The target is a putative bacterial acetyltransferase: MHYREACLNDLPVLLALEQYIIETERPLDPLLKSEGARYYDLEALITHTDSVVMVAEENDEIIATGYAKICQSEPWYAHDYHTYLGFMYVAEQYRGQGLNQDMMTILKDWSQNKGIHHLYLEVYTDKAHAIRAYEKAGFTPHVLEMRLNLDD

The starting design is a 94-residue minibinder: MKKAFIEAAAIRPFKDKNGKPRVRLFIFYKVEDKIREKVIELPAEEVSKEVIKEKLDEAKGDVEFDEENADKFLDKLVKKVKKRIEAFEEKAKQ

Computed backbone of the complex, before any changes:
């Protein structure tokens, strides 16, 4: 198991993994486009100095991903900046082996090395296993987003 | 015609409105250092290297897939697709 920063040569694989995530989340989110959906600007996340994309490799195959991105916080918070985490993926056959916890540790360290101590992420309320993993890593619920479609 | 090299794929099995299994493939390929995407869809029972290659070649455009690259990639892809369809159908029984 080898953890490294992504590079631009990884983009086709990372784009495929992004589609994998979107397709697994589509049953949870009726608002997603039927086609053409994209979550991330992966090229920017790889190349910009205020972000990083980390990957785990096994046998020359990417089996886990995660990114961290420094964002400006809302003006009413005491912290001016926070780190946003996303693209948290682990290949199905490698789940339950602590890769998600390893990835979060790496991204926490990256954020600390940048001097940013507030970390945020979003997770679908129906992803109970993911929520438990984030809580185990030290995250707590903060704000719940609610929605209504008047055409229902 | 510009040469295209397949780099990665994502696989989504699903059932159509009649309950028949299908698969959607997201194919990512490189043309002159730019990454492009092709989405193809076919019935699960029609999954084969030949059918997938035919659907890739149906695209209007300025590209031709490199034969050796496509042959090797599709050999691996077909195996993964069949495995994912099998797993999908097993979960549907639960």
């Amino acid at each position: 198991m080898h953890y490294r920063e992504a590079c631009l040569n990884d983009l086709p694989v990372l784009l495929a993994l992004e589609q994998y995530i979107i397709e697994t989340e589509r049953p949870l989110d009726p608002l997603l486009k039927s086609e053409g959906a994209r979550y991330y600007d992966l090229e920017a996340l790889i190349t910009h100095t205020d972000s990083v994309v980390m990957v785990a490799e096994e046998n020359d195959e990417i089996i886990a991903t995660g990114y961290a991105k420094i964002c400006q916080s809302e003006p009413w918070y005491a912290h001016d900046y926070h780190t946003y985490l996303g693209f948290m993926y682990v290949a199905e056959q490698y789940r339950g082996q602590g890769l998600n916890q390893d990835m979060m540790t790496i991204l926490k360290d990256w954020s600390q090395n940048k001097g940013i101590h507030h970390l945020y992420l979003e997770v679908y309320t129906d992803k109970a296993h993911a929520i438990r993993a984030y809580e185990k890593a030290g995250f707590t619920p903060h704000v719940l987003e609610m929605r209504l479609n008047l055409d229902d | 015609m510009k040469k295209a090299f397949i780099e990665a794929a994502a696989i989504r099995p699903f059932k159509d409105k009649n309950g028949k299994p299908r698969v959607r493939l997201f194919i990512f390929y490189k043309v002159e250092d730019k990454i492009r995407e092709k989405v193809i869809e076919l019935p699960a029972e029609e999954v084969s290297k030949e059918v997938i290659k035919e659907k890739l070649d149906e695209a209007k455009g300025d590209v031709e897939f490199d034969e050796e690259n496509a042959d090797k990639f599709l050999d691996k892809l077909v195996k993964k697709v069949k495995k994912r369809i099998e797993a999908f159908e097993e979960k549907a029984k639960q």

The site centers on a helical stretch of the target. At one end lies a nonpolar patch made by L11, P12, V13, L15 and A16; further along come the more polar Q19, Y20, E23 and R26.

The binder covers this stretch with a three-stranded sheet. Its E7, A8, A10, F28 and I35 meet the nonpolar patch, while its F26 and R12 reach the polar end. Around the edges, binder R84 rests on target Y20, and binder E37 and K91 form salt bridges with target R38 and E92.

All structures and binding outcomes here are computed predictions, and none has been measured. Each mutant is made from, and compared with, the best design up to that point, called the parent.

## Mutant 1: A10F, R12K, K30L

Placed in the parent, A10F, R12K and K30L shift predicted binding unfavorably. The mutant has no reliable bound model, so only the old contacts offer clues. Binder A10 sits against target A16, where a phenyl ring may not fit. R12K keeps the charge that pairs with target E23 but shortens its reach, and K30L replaces a lysine that only grazes target N9. Crowding at position 10 is plausible but not isolated. The starting design remains the parent.

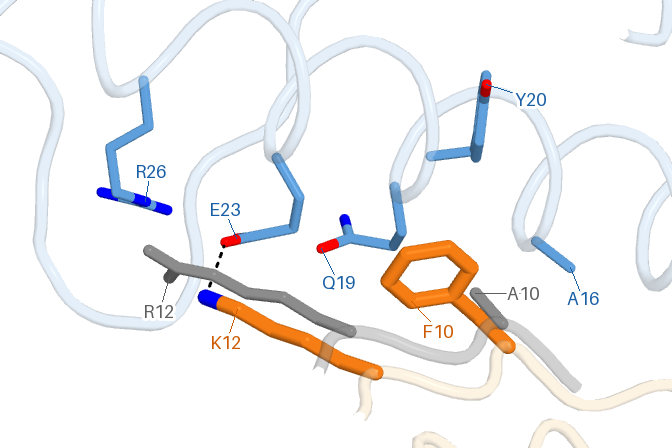
A10F and R12K near target A16, Q19, Y20, E23 and R26, with old side chains in gray, new ones in orange and target residues in blue. The close-ups each come from a single predicted structure, whose polar contacts are dashed; only those that persist from model to model count as bonds in the text.

## Mutant 2: E7W

Adding E7W to the binder should make binding much weaker. In the parent, E7 lies on the first strand against target P12. Tryptophan might seem a natural partner for a proline ring, yet the mutant cannot be placed on the target with confidence. The position may need glutamate's charge or its slim, flexible shape. E7 stays.

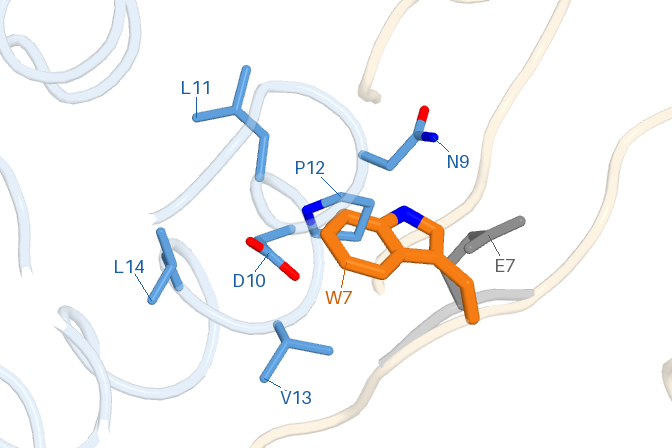
E7W overlaid on the parent's pose, beside target N9 through L14.

## Mutant 3: A8K, R12F, I35A

With A8K, R12F and I35A in the binder, predicted affinity falls sharply, and no dependable complex emerges. A8K puts a long, charged side chain where a methyl group meets target P12 and V13. I35A cuts back the third-strand residue covering target L11, P12 and L15, and R12F gives up the salt bridge to target E23. Any of these could contribute, and none is kept.

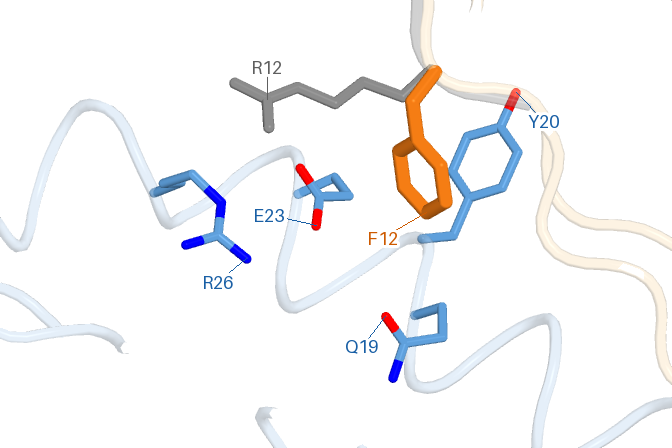
R12F overlaid on the parent's pose, with target Q19, Y20, E23 and R26.

## Mutant 4: K15A

Against the parent, the predicted outcome for K15A is a wash. Position 15 is on the binder's first strand, but neither lysine nor alanine keeps up any contact with the target, which probably explains the indifference. The parent is unchanged.

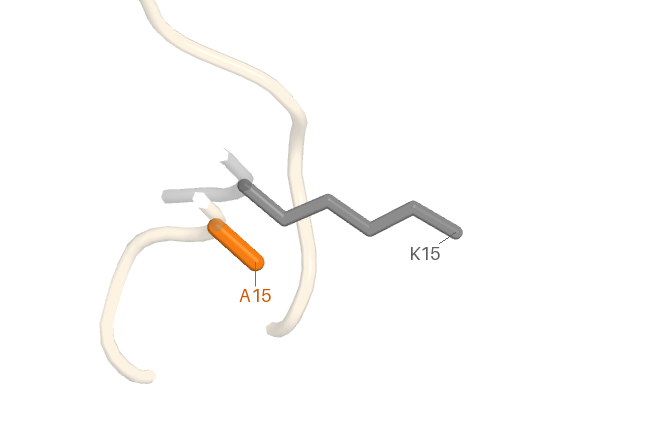
K15A, with no target residue close enough to be drawn.

## Mutant 5: F26L, K30T

Together, F26L and K30T shift predicted binding favorably. On the second strand, binder L26 keeps the phenylalanine's contact with target Q19 but no longer reaches E23, and T30 loses the lysine's faint touch on target N9. Elsewhere, binder A10 picks up target Q19, while binder F28 slips off target P12.

The shorter side chains may let the sheet settle a little differently, but the contacts do not clearly explain the gain or assign it to either mutation. This mutant becomes the parent.

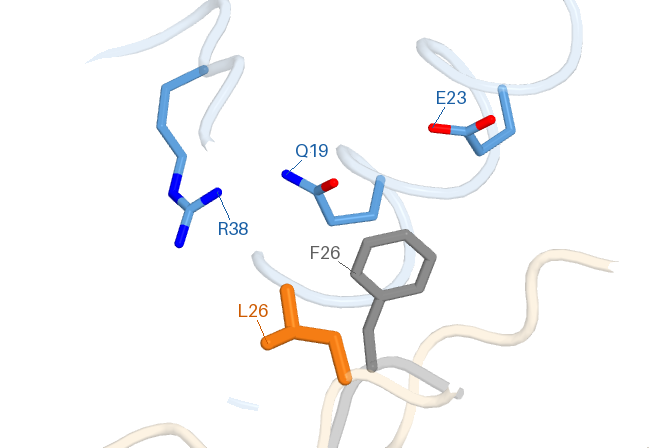
F26L beside target Q19, E23 and R38.

## Mutant 6: R12F

Adding R12F alone should make binding about the same. In this parent, binder R12 forms salt bridges with target E23 and E35 and a hydrogen bond to the backbone of S34, though it also lies near the like charge of target R26. Phenylalanine exchanges all this for packing against target Q19, Y20 and E23.

The surroundings adjust too. Binder A10 moves from target Q19 to Y20, the backbone of binder I11 hydrogen-bonds to Y20, and binder K80 pairs with target E61, while binder R24 loses its bridge to target E35. The gains and losses seem to cancel, which also suggests that R12F alone does not account for mutant 3. The parent keeps R12.

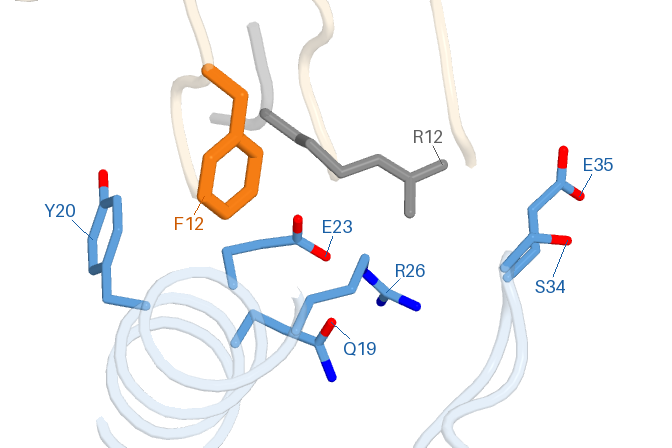
R12F among target Q19, Y20, E23, R26, S34 and E35.

## Mutant 7: A8F, R12D, F28V

When A8F, R12D and F28V go into the binder, computed affinity drops steeply, leaving no trustworthy pose to inspect. A8F adds a ring in the close space by target P12 and V13. R12D brings a negative charge toward target E23 and E35, and F28V shrinks the side chain lying over target L15 and A16. Crowding, repulsion and lost packing are all possible causes. The set is discarded.

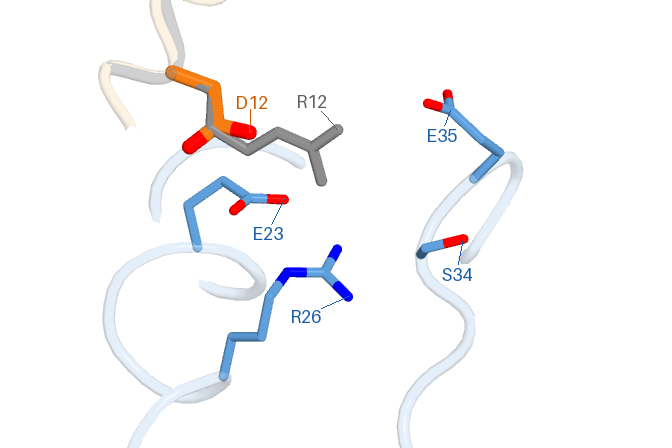
R12D overlaid on the parent's pose, near target E23, R26, S34 and E35.

## Mutant 8: R12F, R24K, L26F

The predicted outcome for R12F, R24K and L26F, relative to the parent, is a gain. Binder F12 trades the arginine's polar contacts for packing on target Y20, E23 and T24. At second-strand position 24, lysine pairs with target E23 where arginine paired with E35, although this places it near target R26. The restored F26 again spans target Q19 and E23. Binder F28 regains target Q19 and binder K91 regains its bridge to E92, while binder A10 leaves Q19.

Since R12F alone is neutral, the gain appears to need at least one of the other mutations. One reading is that K24 takes over the pairing with E23, letting F12 add packing without leaving that acid unpartnered. This mutant becomes the parent.

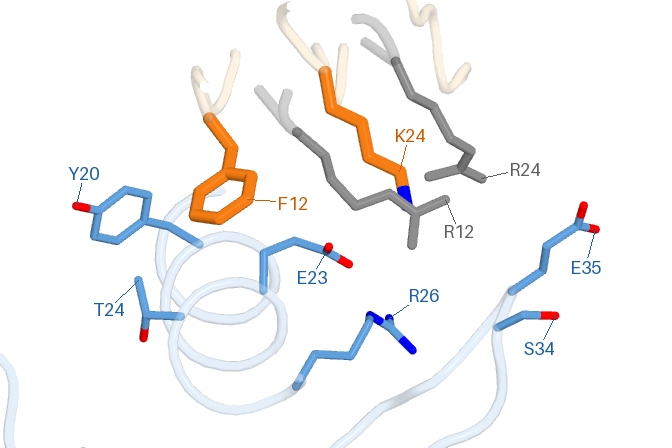
R12F and R24K with target Y20, E23, T24, R26, S34 and E35.

## Mutant 9: V81S

Introduced into the parent, V81S moves predicted binding in a favorable direction. Position 81 is in the binder's second helix, and neither valine nor serine has a lasting contact with the target. The contacts therefore do not explain the result, though a smaller, polar side chain could alter how the helix sits. V81S is carried into the parent.

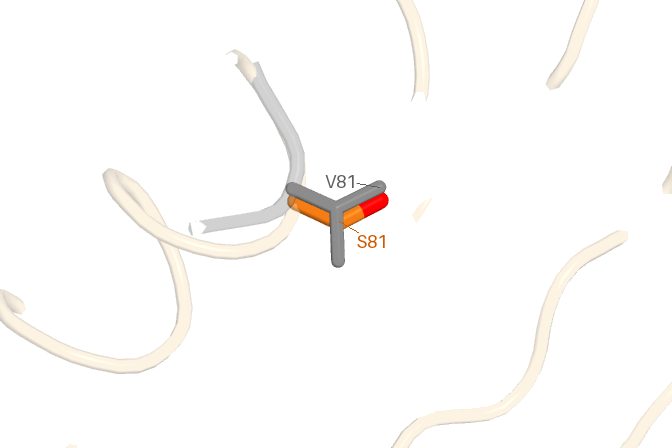
V81S, with no target residue near enough to be shown.

## Mutant 10: E37A

Adding E37A is expected to weaken binding greatly. Binder E37, on the third strand, forms a salt bridge with R38 in a target loop. Alanine has neither the charge nor the length to do so, and the modelled complex becomes uncertain. The bridge may help hold this edge of the sheet in place. E37 is retained.

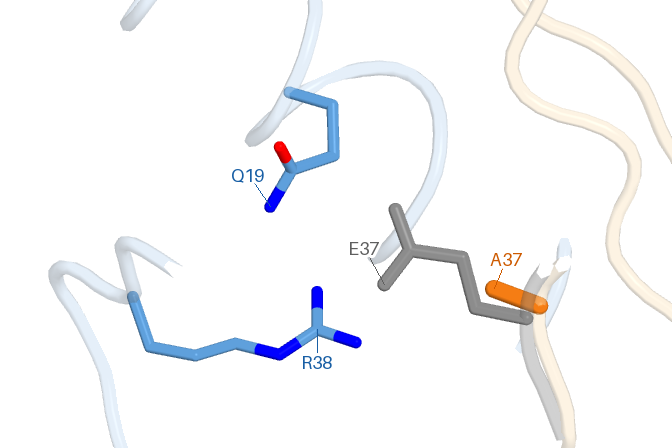
E37A overlaid on the parent's pose, near target Q19 and R38.

## Mutant 11: A10Q, I35S, K91E

Putting A10Q, I35S and K91E into the binder sends predicted affinity far down, with no convincing bound arrangement. A10Q enlarges the residue facing target A16. I35S leaves a small hydroxyl-bearing side chain to cover target L11, P12 and L15, and K91E turns the attraction to target E92 into a likely repulsion. Their effects cannot be separated, and the parent stands.

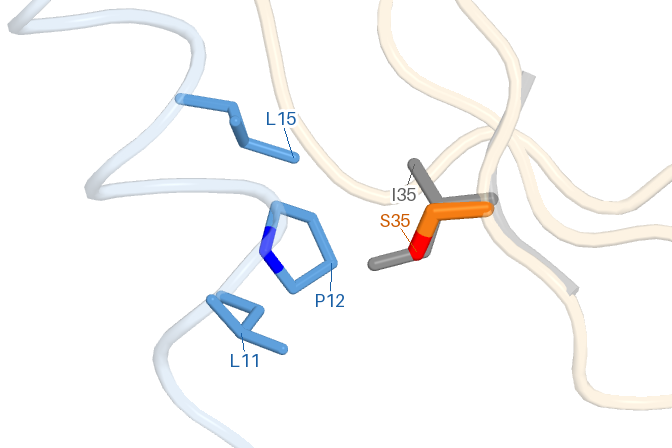
I35S overlaid on the parent's pose, facing target L11, P12 and L15.

## Mutant 12: E7I

Compared with the parent, E7I is predicted to be a large loss. Isoleucine is much smaller than tryptophan, yet it too leaves the binder without a well-defined position on the target. Bulk alone is thus an unlikely explanation. Both mutations replace a flexible acid beside target P12 with a hydrophobic group, although the contacts show no salt bridge to explain a preference for glutamate. E7 stays.

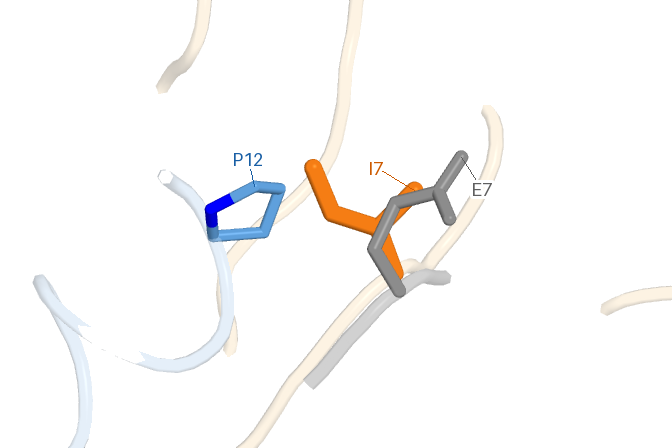
E7I next to target P12.

## Mutant 13: E37L

In the parent, E37L shifts predicted binding strongly for the worse, and the pose is again unresolved. Leucine offers much of the bulk that alanine lacks but still cannot pair with target R38. Taken with E37A, this points to the carboxylate as the important feature. The mutation is dropped.

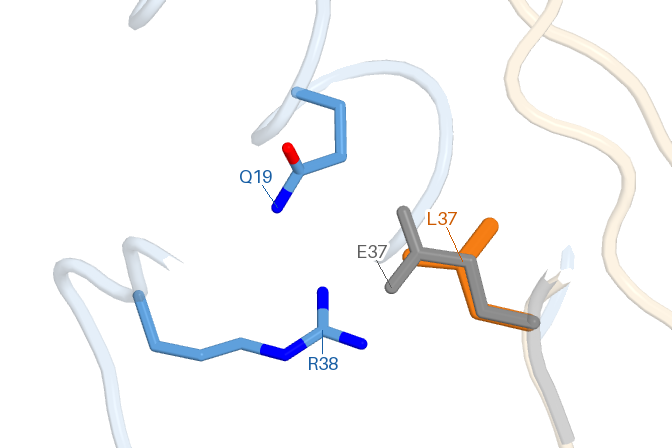
E37L overlaid on the parent's pose, with target Q19 and R38.

## Mutant 14: E7N, F26H, F28Y

Adding E7N, F26H and F28Y should leave binding far weaker, although this mutant does give a pose to examine. Binder N7 still touches target P12. H26 holds target Q19 but loses E23, and Y28 keeps L15, A16 and Q19 while adding P12. Binder F12 comes away from target Y20.

Most contacts survive, so they explain little of so large a loss. Bringing more polar groups into packed positions may be costly, as may removing the charge at position 7, but no single cause is isolated. None of these mutations is kept.

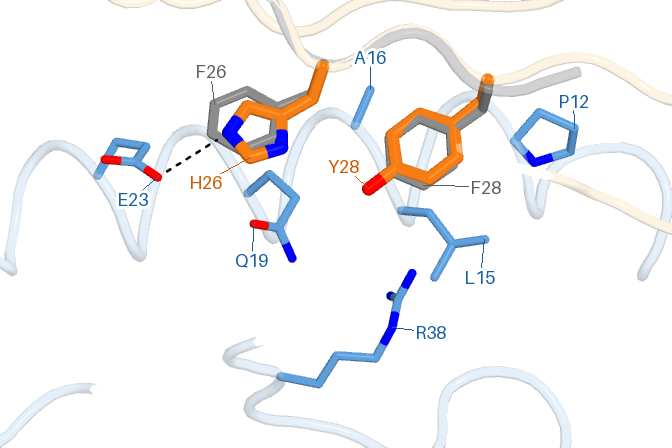
F28Y and F26H against target P12, L15, A16, Q19, E23 and R38.

## Mutant 15: A8R

Once A8R is in the binder, predicted affinity falls a long way, and no credible complex is found. Alanine fits closely against target P12 and V13, where arginine probably brings too much bulk, along with a charge that is hard to bury. This single mutation supports the suspicion that A8K and A8F contribute to the losses in mutants 3 and 7. A8 stays.

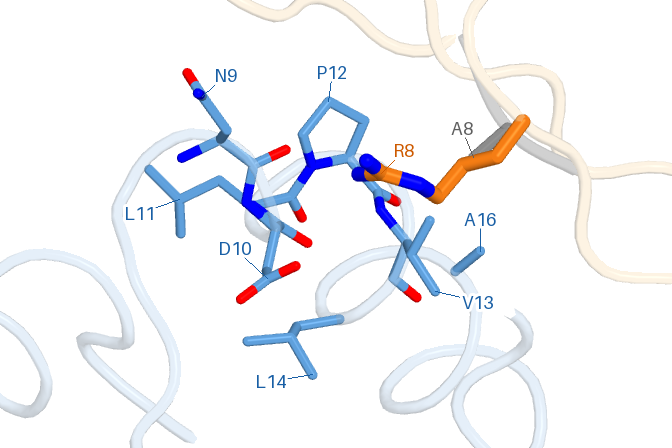
A8R overlaid on the parent's pose, near target N9 through L14 and A16.

## The final design

The best design overall is mutant 9: MKKAFIEAAAIFPFKDKNGKPRVKLFIFYTVEDKIREKVIELPAEEVSKEVIKEKLDEAKGDVEFDEENADKFLDKLVKKSKKRIEAFEEKAKQ

It differs from the start by R12F, R24K, K30T and V81S, with position 26 back at phenylalanine. It is predicted to bind far better than the starting design, and its interface is modelled with confidence.

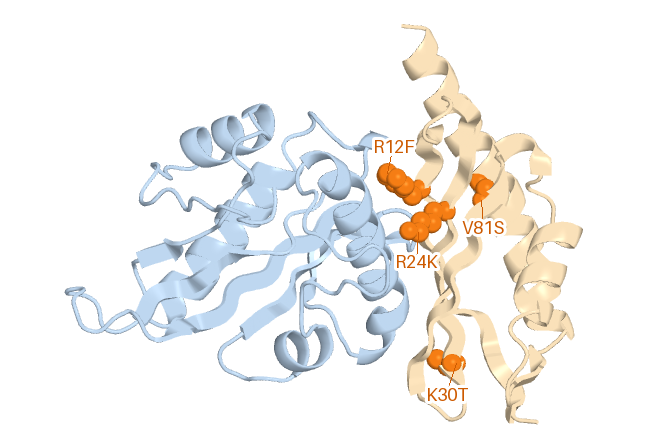
The whole final complex, with the target in pale blue, the binder in pale orange and the side chains that differ from the start as orange spheres.

## What this target wants

Over the target's nonpolar patch, the predictions favor small residues on the binder's first strand and larger hydrophobic ones on the neighboring strands: A8 against P12 and V13, A10 against A16, F28 over L15 and A16, and I35 over L11, P12 and L15. The evidence is firmest for A8, since the others change only in combination.

At the polar end, they favor binder F12 on target Y20, E23 and T24, together with K24 pairing with E23 and F26 across Q19 and E23. Leucine at position 26 also appears in an improved design. Binder K80 and K91 add salt bridges to target E61 and E92, though neither is tested alone. Away from direct contact, S81 is favored, T30 comes with a gain it may not cause, and position 15 tolerates alanine.

The predictions also favor keeping glutamate at binder position 7, beside target P12, and at position 37, opposite target R38. The clearest things to avoid are hydrophobic replacements for either acid and a large, charged side chain at position 8. With less certainty, avoid enlarging position 10, shrinking positions 28 or 35, making positions 26 and 28 more polar, or facing the target's glutamates with acids at positions 12 or 91.